Substitutions in a helical minibinder against a bacterial iron-sulfur cluster repair di-iron protein

The binder covers a surface of the bacterial iron-sulfur cluster repair di-iron protein formed by two helical segments and a loop. The helices present small nonpolar side chains bordered by charged ones, and the loop contributes an arginine, a histidine, a cysteine and exposed backbone. All structures and changes in binding described here are computational predictions, and none has been checked by experiment.

Target sequence: MLERLGIDYCCGGDQSLELACRKAGRETGAVIAALLEAERPSAPEPEGIDWRNETLEALTEHIERTHHSFMKRELPRAGELMAKVRLAHGERHPELAEMAAVLDGLAGEIGAHLLKEERVLFPMIRQMEATRLVGRLHCGSVTNPIAVMEHEHESAGIALRRLRELSRGYQPPEDACASYRALLDSLAGIERDLHVHIHKENNILHPRAEQLEIELQAGAGGF

Starting binder sequence: SISELIENLEELLEEFYELVKKIKSSDGSDGGEDLEKELIDVILKILIVIDVLILKRKKKERA

Modelled complex:
Amino acid sequence: MLERLGIDYCCGGDQSLELACRKAGRETGAVIAALLEAERPSAPEPEGIDWRNETLEALTEHIERTHHSFMKRELPRAGELMAKVRLAHGERHPELAEMAAVLDGLAGEIGAHLLKEERVLFPMIRQMEATRLVGRLHCGSVTNPIAVMEHEHESAGIALRRLRELSRGYQPPEDACASYRALLDSLAGIERDLHVHIHKENNILHPRAEQLEIELQAGAGGF
Amino acid sequence: SISELIENLEELLEEFYELVKKIKSSDGSDGGEDLEKELIDVILKILIVIDVLILKRKKKERA
């Protein structure tokens, strides 16, 4: 995930984040820690649901209903806003062309990512939990598709960082119209949601799914 | 292991081929839509296996 550290793969396999980390060293680690802290809900859901204690079925359904649903709605909307903003402001703000390209790449990558989770990984996890059996997995261990998903999370993190850099922290320029401000608000919201989304998957769902597989394999070995 | 993943990929490709044959013979029935969803699921499993193989290759090259 963020093992040196998953930092390589958090940046989409490119060496750019690794290079920045080596230049900043401790500052990169502090930034990552701050981002993880910011992903924690500032106010828990009503009655303070602790996803570490809920079923994997409930957690995966929650992720699909809230975070996947948000991405499917917000990424296309951000793309539409970007197109409008580029038409009105593109000549005065040349960074918008690269922002559009990064956003398009992120949207495509997330779309494929969500399908893999919703149609393959999450059903696999739910089936292990429901049946208490580790069936024959097409990918071998559940660890294999999890590693792929975590690698794609790193790639999304690189895209988000680039969007933040190009927008100077989502700061509207002085000539920003309402659509420009809406675009930047949308991008900021996507970043916040994705950080919480990735935290639930990387730090809660994935470790619990891997531990479940281990426990079930140990039980099968008893026969 | 890479060889186990290759065997799993072979099985998925056989499943893919069988589903394509069934879809071509069903031609627009309600069962055809269910078969198409099943085909998409197999395609996604194939893509994940390919991604795993690529990821394992990348880790090997860096070691």

In the starting model, the 63-residue binder lays L44, K45, I48, V49, V52 and L55 of its second helix along this surface, while its D41 and D51 form salt bridges with target R119 and K116, respectively. The first helix meets the target loop through binder L5, N8 and E11. Each variant is made from, and compared with, the parent sequence, meaning the best design up to that point. All substitutions are in the binder.

(1) N8W, K45H and L55D together give a large predicted loss. In the parent, N8 hydrogen-bonds to the backbone of target L137 and H138, K45 lies against target V120 and H138, and L55 covers target A147, V148 and H151. The variant cannot be placed reliably on the target, so its contacts are unknown, and the loss cannot be assigned to any one substitution.

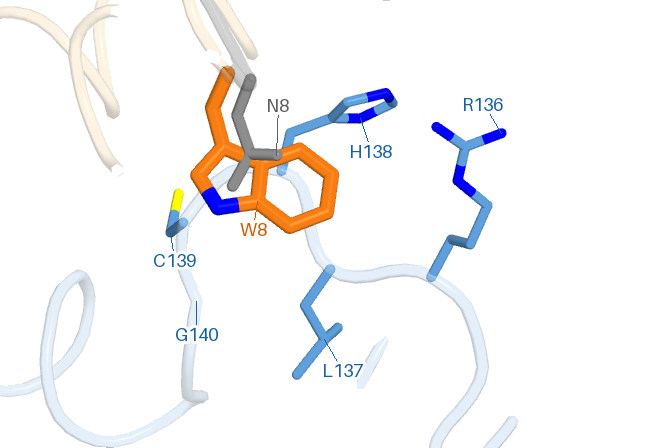
N8W is shown beside target residues R136 to G140, with the old side chain in gray, the new one in orange and the target's residues in blue. The close-ups each come from a single predicted structure, whose polar contacts are dashed; the text goes by what most predictions agree on, which may be fewer bonds.

(2) R62K is predicted to be neutral. The position lies in a loop at the binder's C-terminal end, where neither arginine nor lysine keeps a steady contact with the target. The starting design remains the parent sequence.

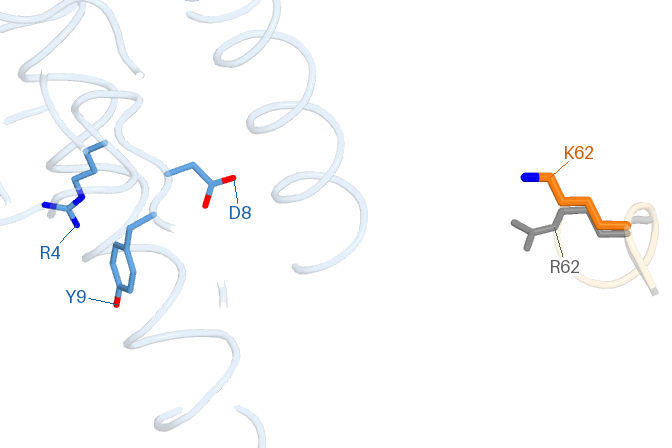
R62K is shown with target R4, D8 and Y9.

(3) With I48L, in the second helix, the design is predicted to bind better. Leucine keeps the contacts of isoleucine with target K116, V120, C139 and P145 and also reaches V148. Elsewhere, binder V52 gains a contact with target C139, and binder N8 loses its hydrogen bond to the target L137 backbone. Leucine is the same size as isoleucine but branches farther from the backbone, which may suit this largely nonpolar patch. I48L is carried forward.

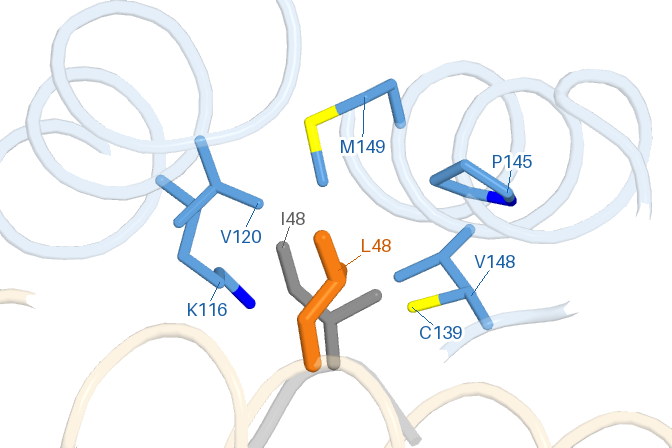
I48L is shown among target K116, V120, C139, P145, V148 and M149.

(4) D41G weakens the modelled interaction. Aspartate at this second-helix position forms a salt bridge with target R119, whereas glycine only grazes target V120. The missing charge pair is a likely cause, and the flexibility of glycine may also unsettle the helix. D41 is retained.

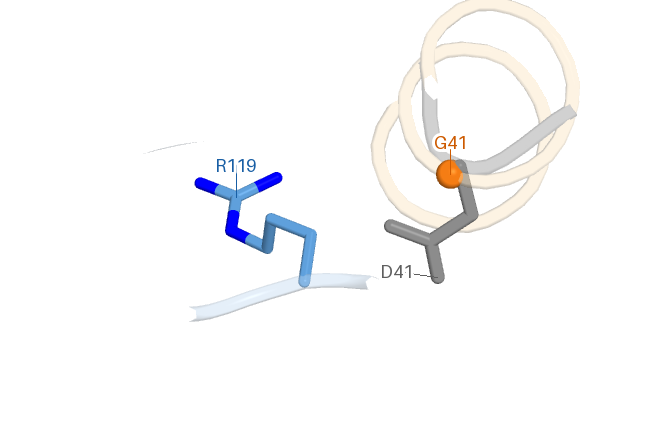
D41G is shown next to target R119.

(5) Computed binding goes down sharply when L48R, V52A and K58E are combined. In the parent, L48 sits at the center of the nonpolar patch, V52 rests on target C139, N144 and V148, and K58 just reaches target H151. No dependable bound arrangement emerges for the variant. Burying a charge at 48 and shrinking the side chain at 52 are both plausible costs, but their effects are not separated.

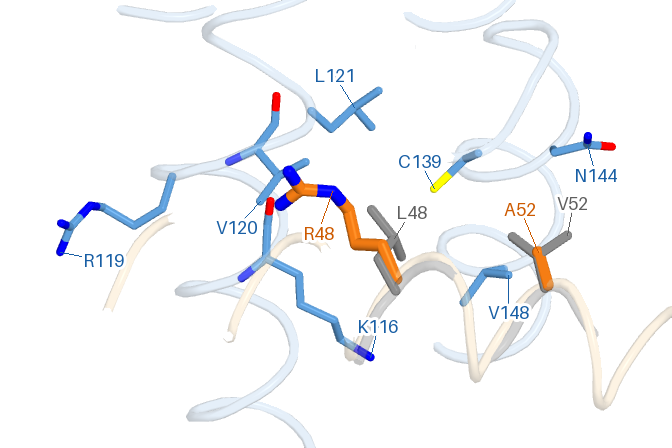
L48R and V52A are shown with the variant laid onto the parent's pose, near target K116, V120, C139, N144 and V148.

(6) D41Y is predicted to be deleterious. Tyrosine lies against target R119 but cannot reproduce the salt bridge made by aspartate. Since both glycine and a large aromatic residue fall short here, the negative charge probably matters more than simple contact with the arginine.

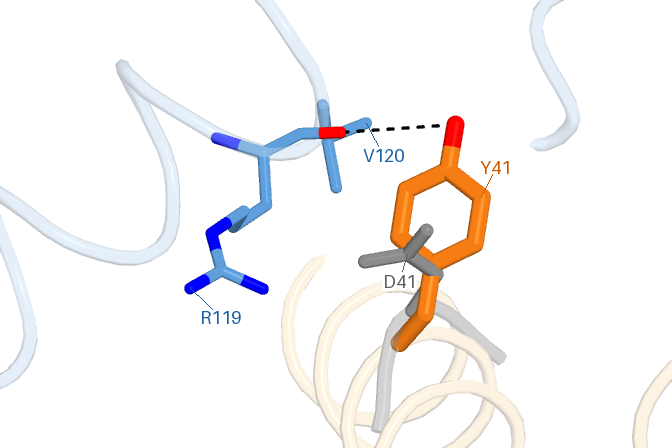
D41Y is shown with target R119 and V120.

(7) The L55V variant is predicted to bind worse. Leucine, late in the second helix, spans target A147, V148 and H151, while the shorter valine makes only marginal contact with V148. Binder N8 regains its hydrogen bond to the target L137 backbone, which apparently does not make up for the lost reach. L55 stays.

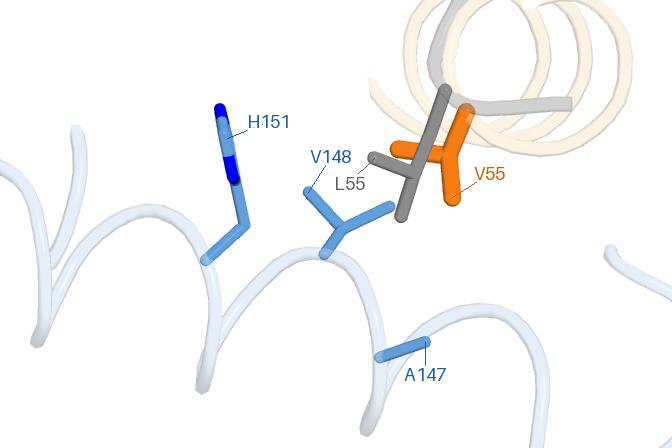
L55V is shown facing target A147, V148 and H151.

(8) S29G leaves computed binding essentially unchanged. The residue belongs to the loop between the binder's helices and has no persistent target contact as either serine or glycine. The substitution is not adopted.

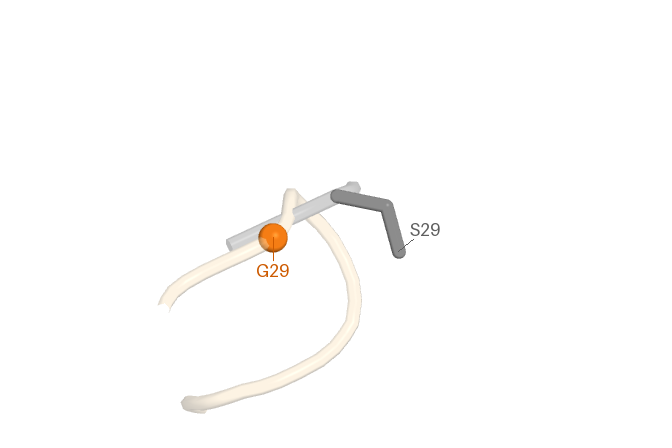
S29G is shown with no target residue near enough to be drawn.

(9) K37S, V49Q and V52I, all in the second helix, together give a predicted gain. K37 only brushes target R119, whereas S37 hydrogen-bonds to it through both side chain and backbone. Position 49 exchanges packing against target H138 and C139 for a hydrogen bond to the H138 backbone. I52 keeps target N144 and V148 and trades C139 for P145, and binder L48 also loses contact with C139. New hydrogen bonds, removal of a positive charge near R119 and a larger nonpolar group at 52 could each contribute, but none is tested alone. All three join I48L in the parent sequence.

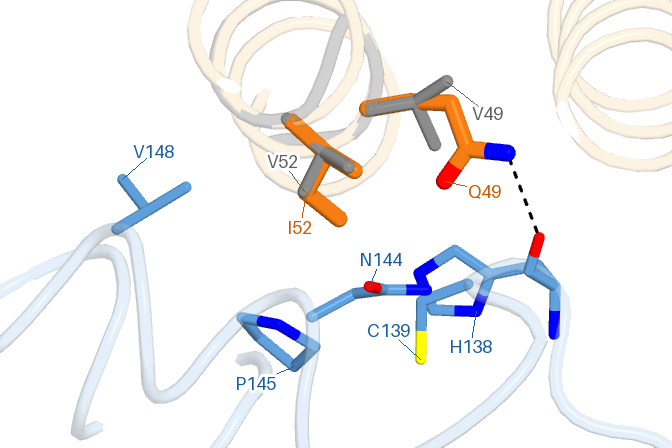
V52I and V49Q are shown with target H138, C139, N144, P145 and V148.

(10) E11D has little effect on the modelled interaction. Glutamate on the first helix forms a salt bridge with target R136, and the shorter aspartate holds no steady contact. This charge pair therefore appears less important than the one made by binder D41. The parent keeps E11.

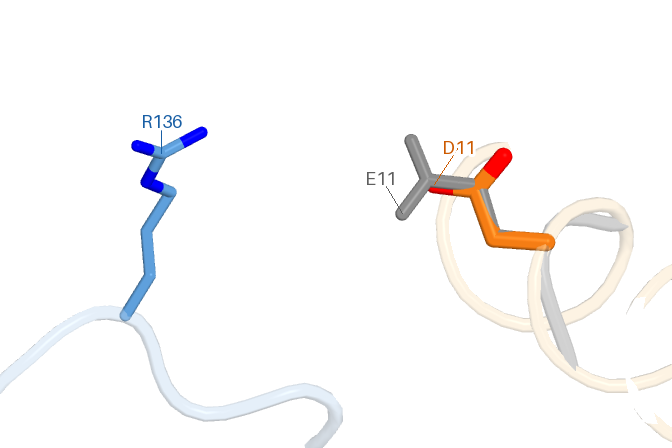
E11D is shown beside target R136.

(11) K56S brings a predicted loss. In the parent, this lysine near the end of the second helix hydrogen-bonds to target N144. Serine makes no lasting contact, probably because its hydroxyl sits too close to the binder backbone to span the gap. K56 is retained.

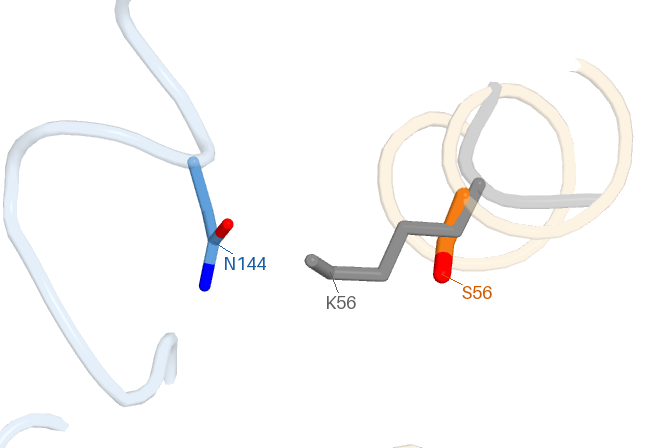
K56S is shown with target N144.

(12) The variant carrying L12I, I40V and K45S is predicted to bind much worse. Position 12 still contacts target H138, and position 40 still skims target R119. The clearer change is at 45, where lysine lies against target V120 and H138 but serine scarcely reaches V120. Binder N8 also loses a hydrogen bond to target R136. The long aliphatic portion of lysine may be important packing material, although the other two substitutions could share the cost.

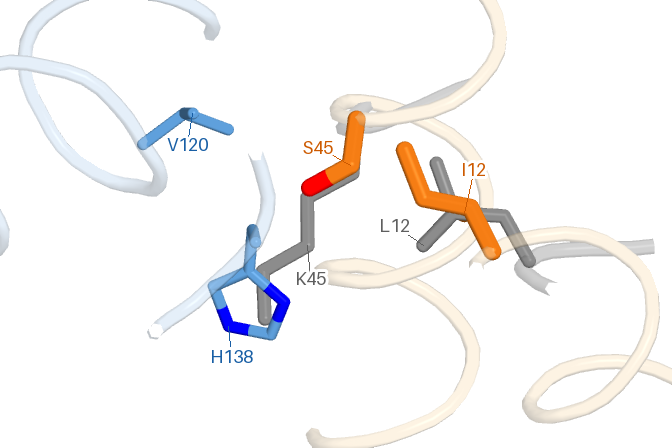
K45S and L12I are shown near target V120 and H138.

(13) With L5N, N8I and Q49F, computed binding goes down. N5 loses the contact that leucine makes with target C139. N8 hydrogen-bonds to target R136 and the H138 backbone, whereas I8 touches the loop only lightly. F49 gives up the glutamine's bond to the same backbone and finds no steady replacement. The contacts of binder L12 with target H138 and binder K56 with target N144 also disappear. Taken together, the changes suggest that the target loop is better matched by polar partners at 8 and 49.

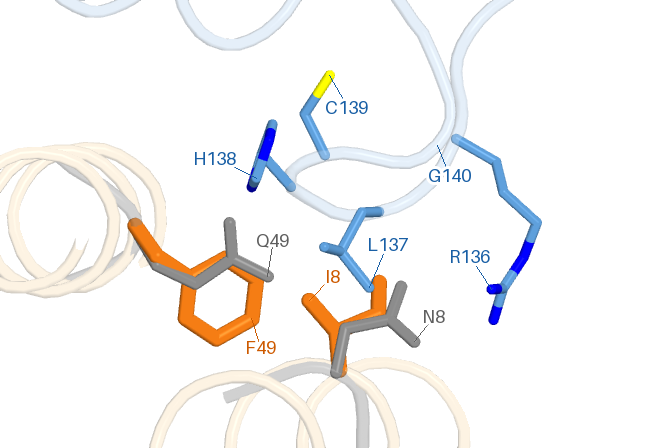
N8I and Q49F are shown along target residues R136 to G140.

(14) The combination of E11L, D41M and K45N is predicted to be strongly deleterious. L11 loses the salt bridge to target R136, M41 touches target R119 without pairing with its charge, and N45 keeps target V120 but not H138. Binder S37 also loses a hydrogen bond to R119, while binder Q49 gains contact with target C139. Given the single substitutions in variants 4, 6 and 10, position 41 is a likelier contributor than 11, and position 45 may add to the loss.

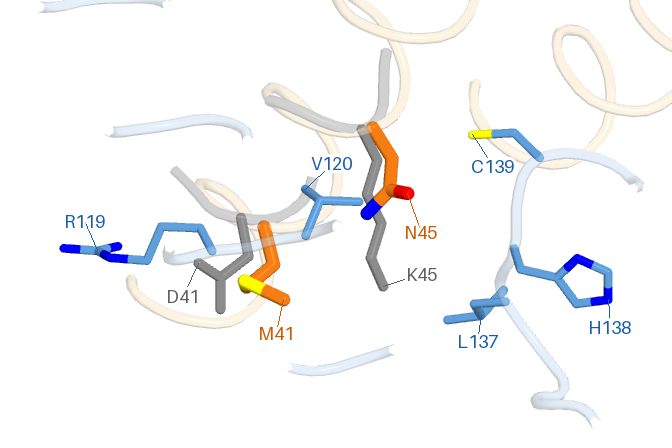
K45N and D41M are shown with target R119, V120, L137, H138 and C139.

(15) The D51Q variant is predicted to bind about as well as the parent. Aspartate on the second helix forms a salt bridge with target K116 but also sits near the negative charge of target E152. Glutamine hydrogen-bonds to both and preserves contact with target V148. Binder L47 gains contact with K116, and binder L48 loses target P145. Giving up an attraction while relieving a repulsion may roughly balance out. D51 is kept.

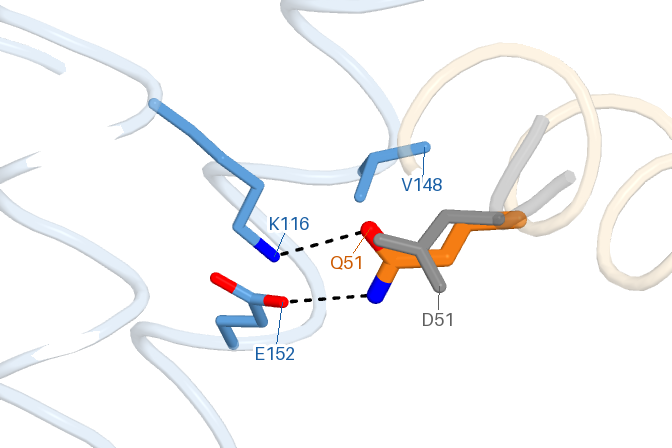
D51Q is shown among target K116, V148 and E152.

(16) L5M, K56Q and K58R together make the modelled interaction weaker. M5 leaves target C139 and only grazes N144, and Q56 replaces the lysine's hydrogen bond to N144 with a faint contact. R58 gains a hydrogen bond to target H151, but those from binder N8 to target R136 and from binder Q49 to the target H138 backbone are lost. The result is consistent with that of K56S, though it does not isolate position 56.

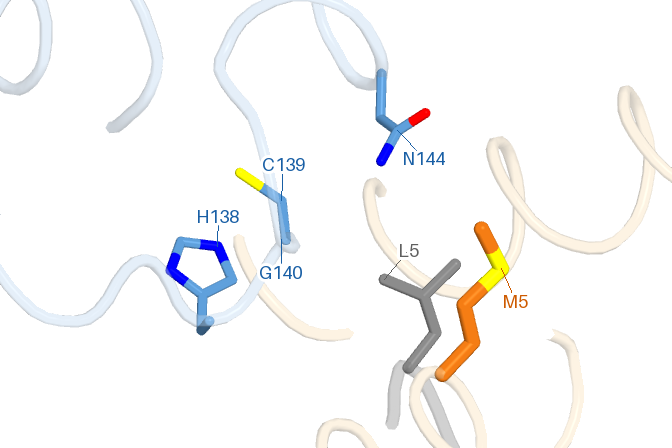
L5M is shown near target H138, C139, G140 and N144.

(17) E11L, K45R and L48A produce a large predicted loss. Leucine at 48 contacts target K116, V120, P145 and V148, whereas alanine hardly reaches V120. R45 keeps the positive charge and the V120 contact but loses target H138. Target R136 loses both its salt bridge with binder position 11 and its hydrogen bond with binder N8. Emptying the center of the nonpolar patch is a plausible cause, but its share cannot be separated from the rest.

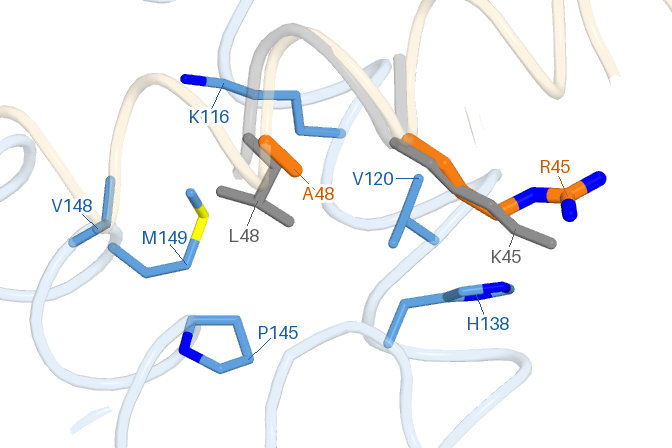
L48A and K45R are shown with target K116, V120, H138, P145, V148 and M149.

The best design overall is variant 9, which carries K37S, I48L, V49Q and V52I. It is predicted to bind much better than the starting design, and its interface is modelled with confidence.

Final binder sequence: SISELIENLEELLEEFYELVKKIKSSDGSDGGEDLESELIDVILKILLQIDILILKRKKKERA

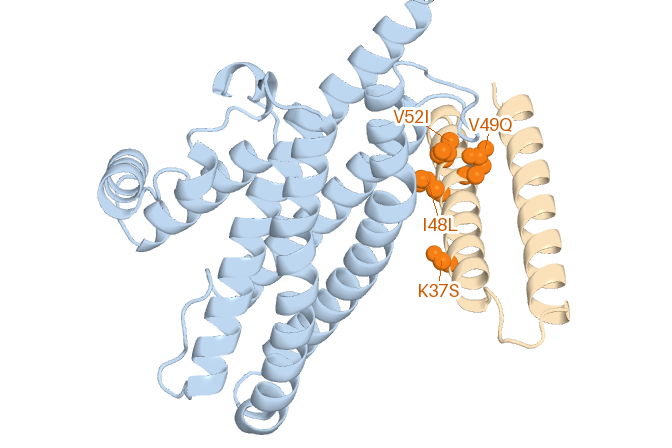
The whole final complex is shown with the target in pale blue, the binder in pale orange and the side chains that differ from the start as orange spheres.

The predictions favor a helix that presents a continuous nonpolar ridge to target L115, V120, P145, A147 and V148, formed here by binder L44, L48, I52 and L55. Single substitutions support leucine over isoleucine at 48 and over valine at 55, whereas I52 is supported only as part of a group and L44 is untested. Lysine appears to suit binder position 45, where it spans target V120 and H138. Every variant replacing it shows a large predicted loss, although each also carries other substitutions.

Around this ridge, the models favor specific polar partners. The clearest are an aspartate at binder position 41 for target R119 and a long hydrogen-bond donor, lysine, at 56 for target N144. Combined substitutions also point to binder S37 for target R119, and to binder N8 and Q49 for the target H138 backbone, with binder L5 and L12 resting against the same loop. Binder positions 11 and 51 and loop positions 29 and 62 tolerate the modest single changes tried. The predictions argue against shortening the ridge residues or placing charges at 48 and 55, removing the negative charge opposite target R119, and replacing the polar groups that face the target loop with nonpolar bulk.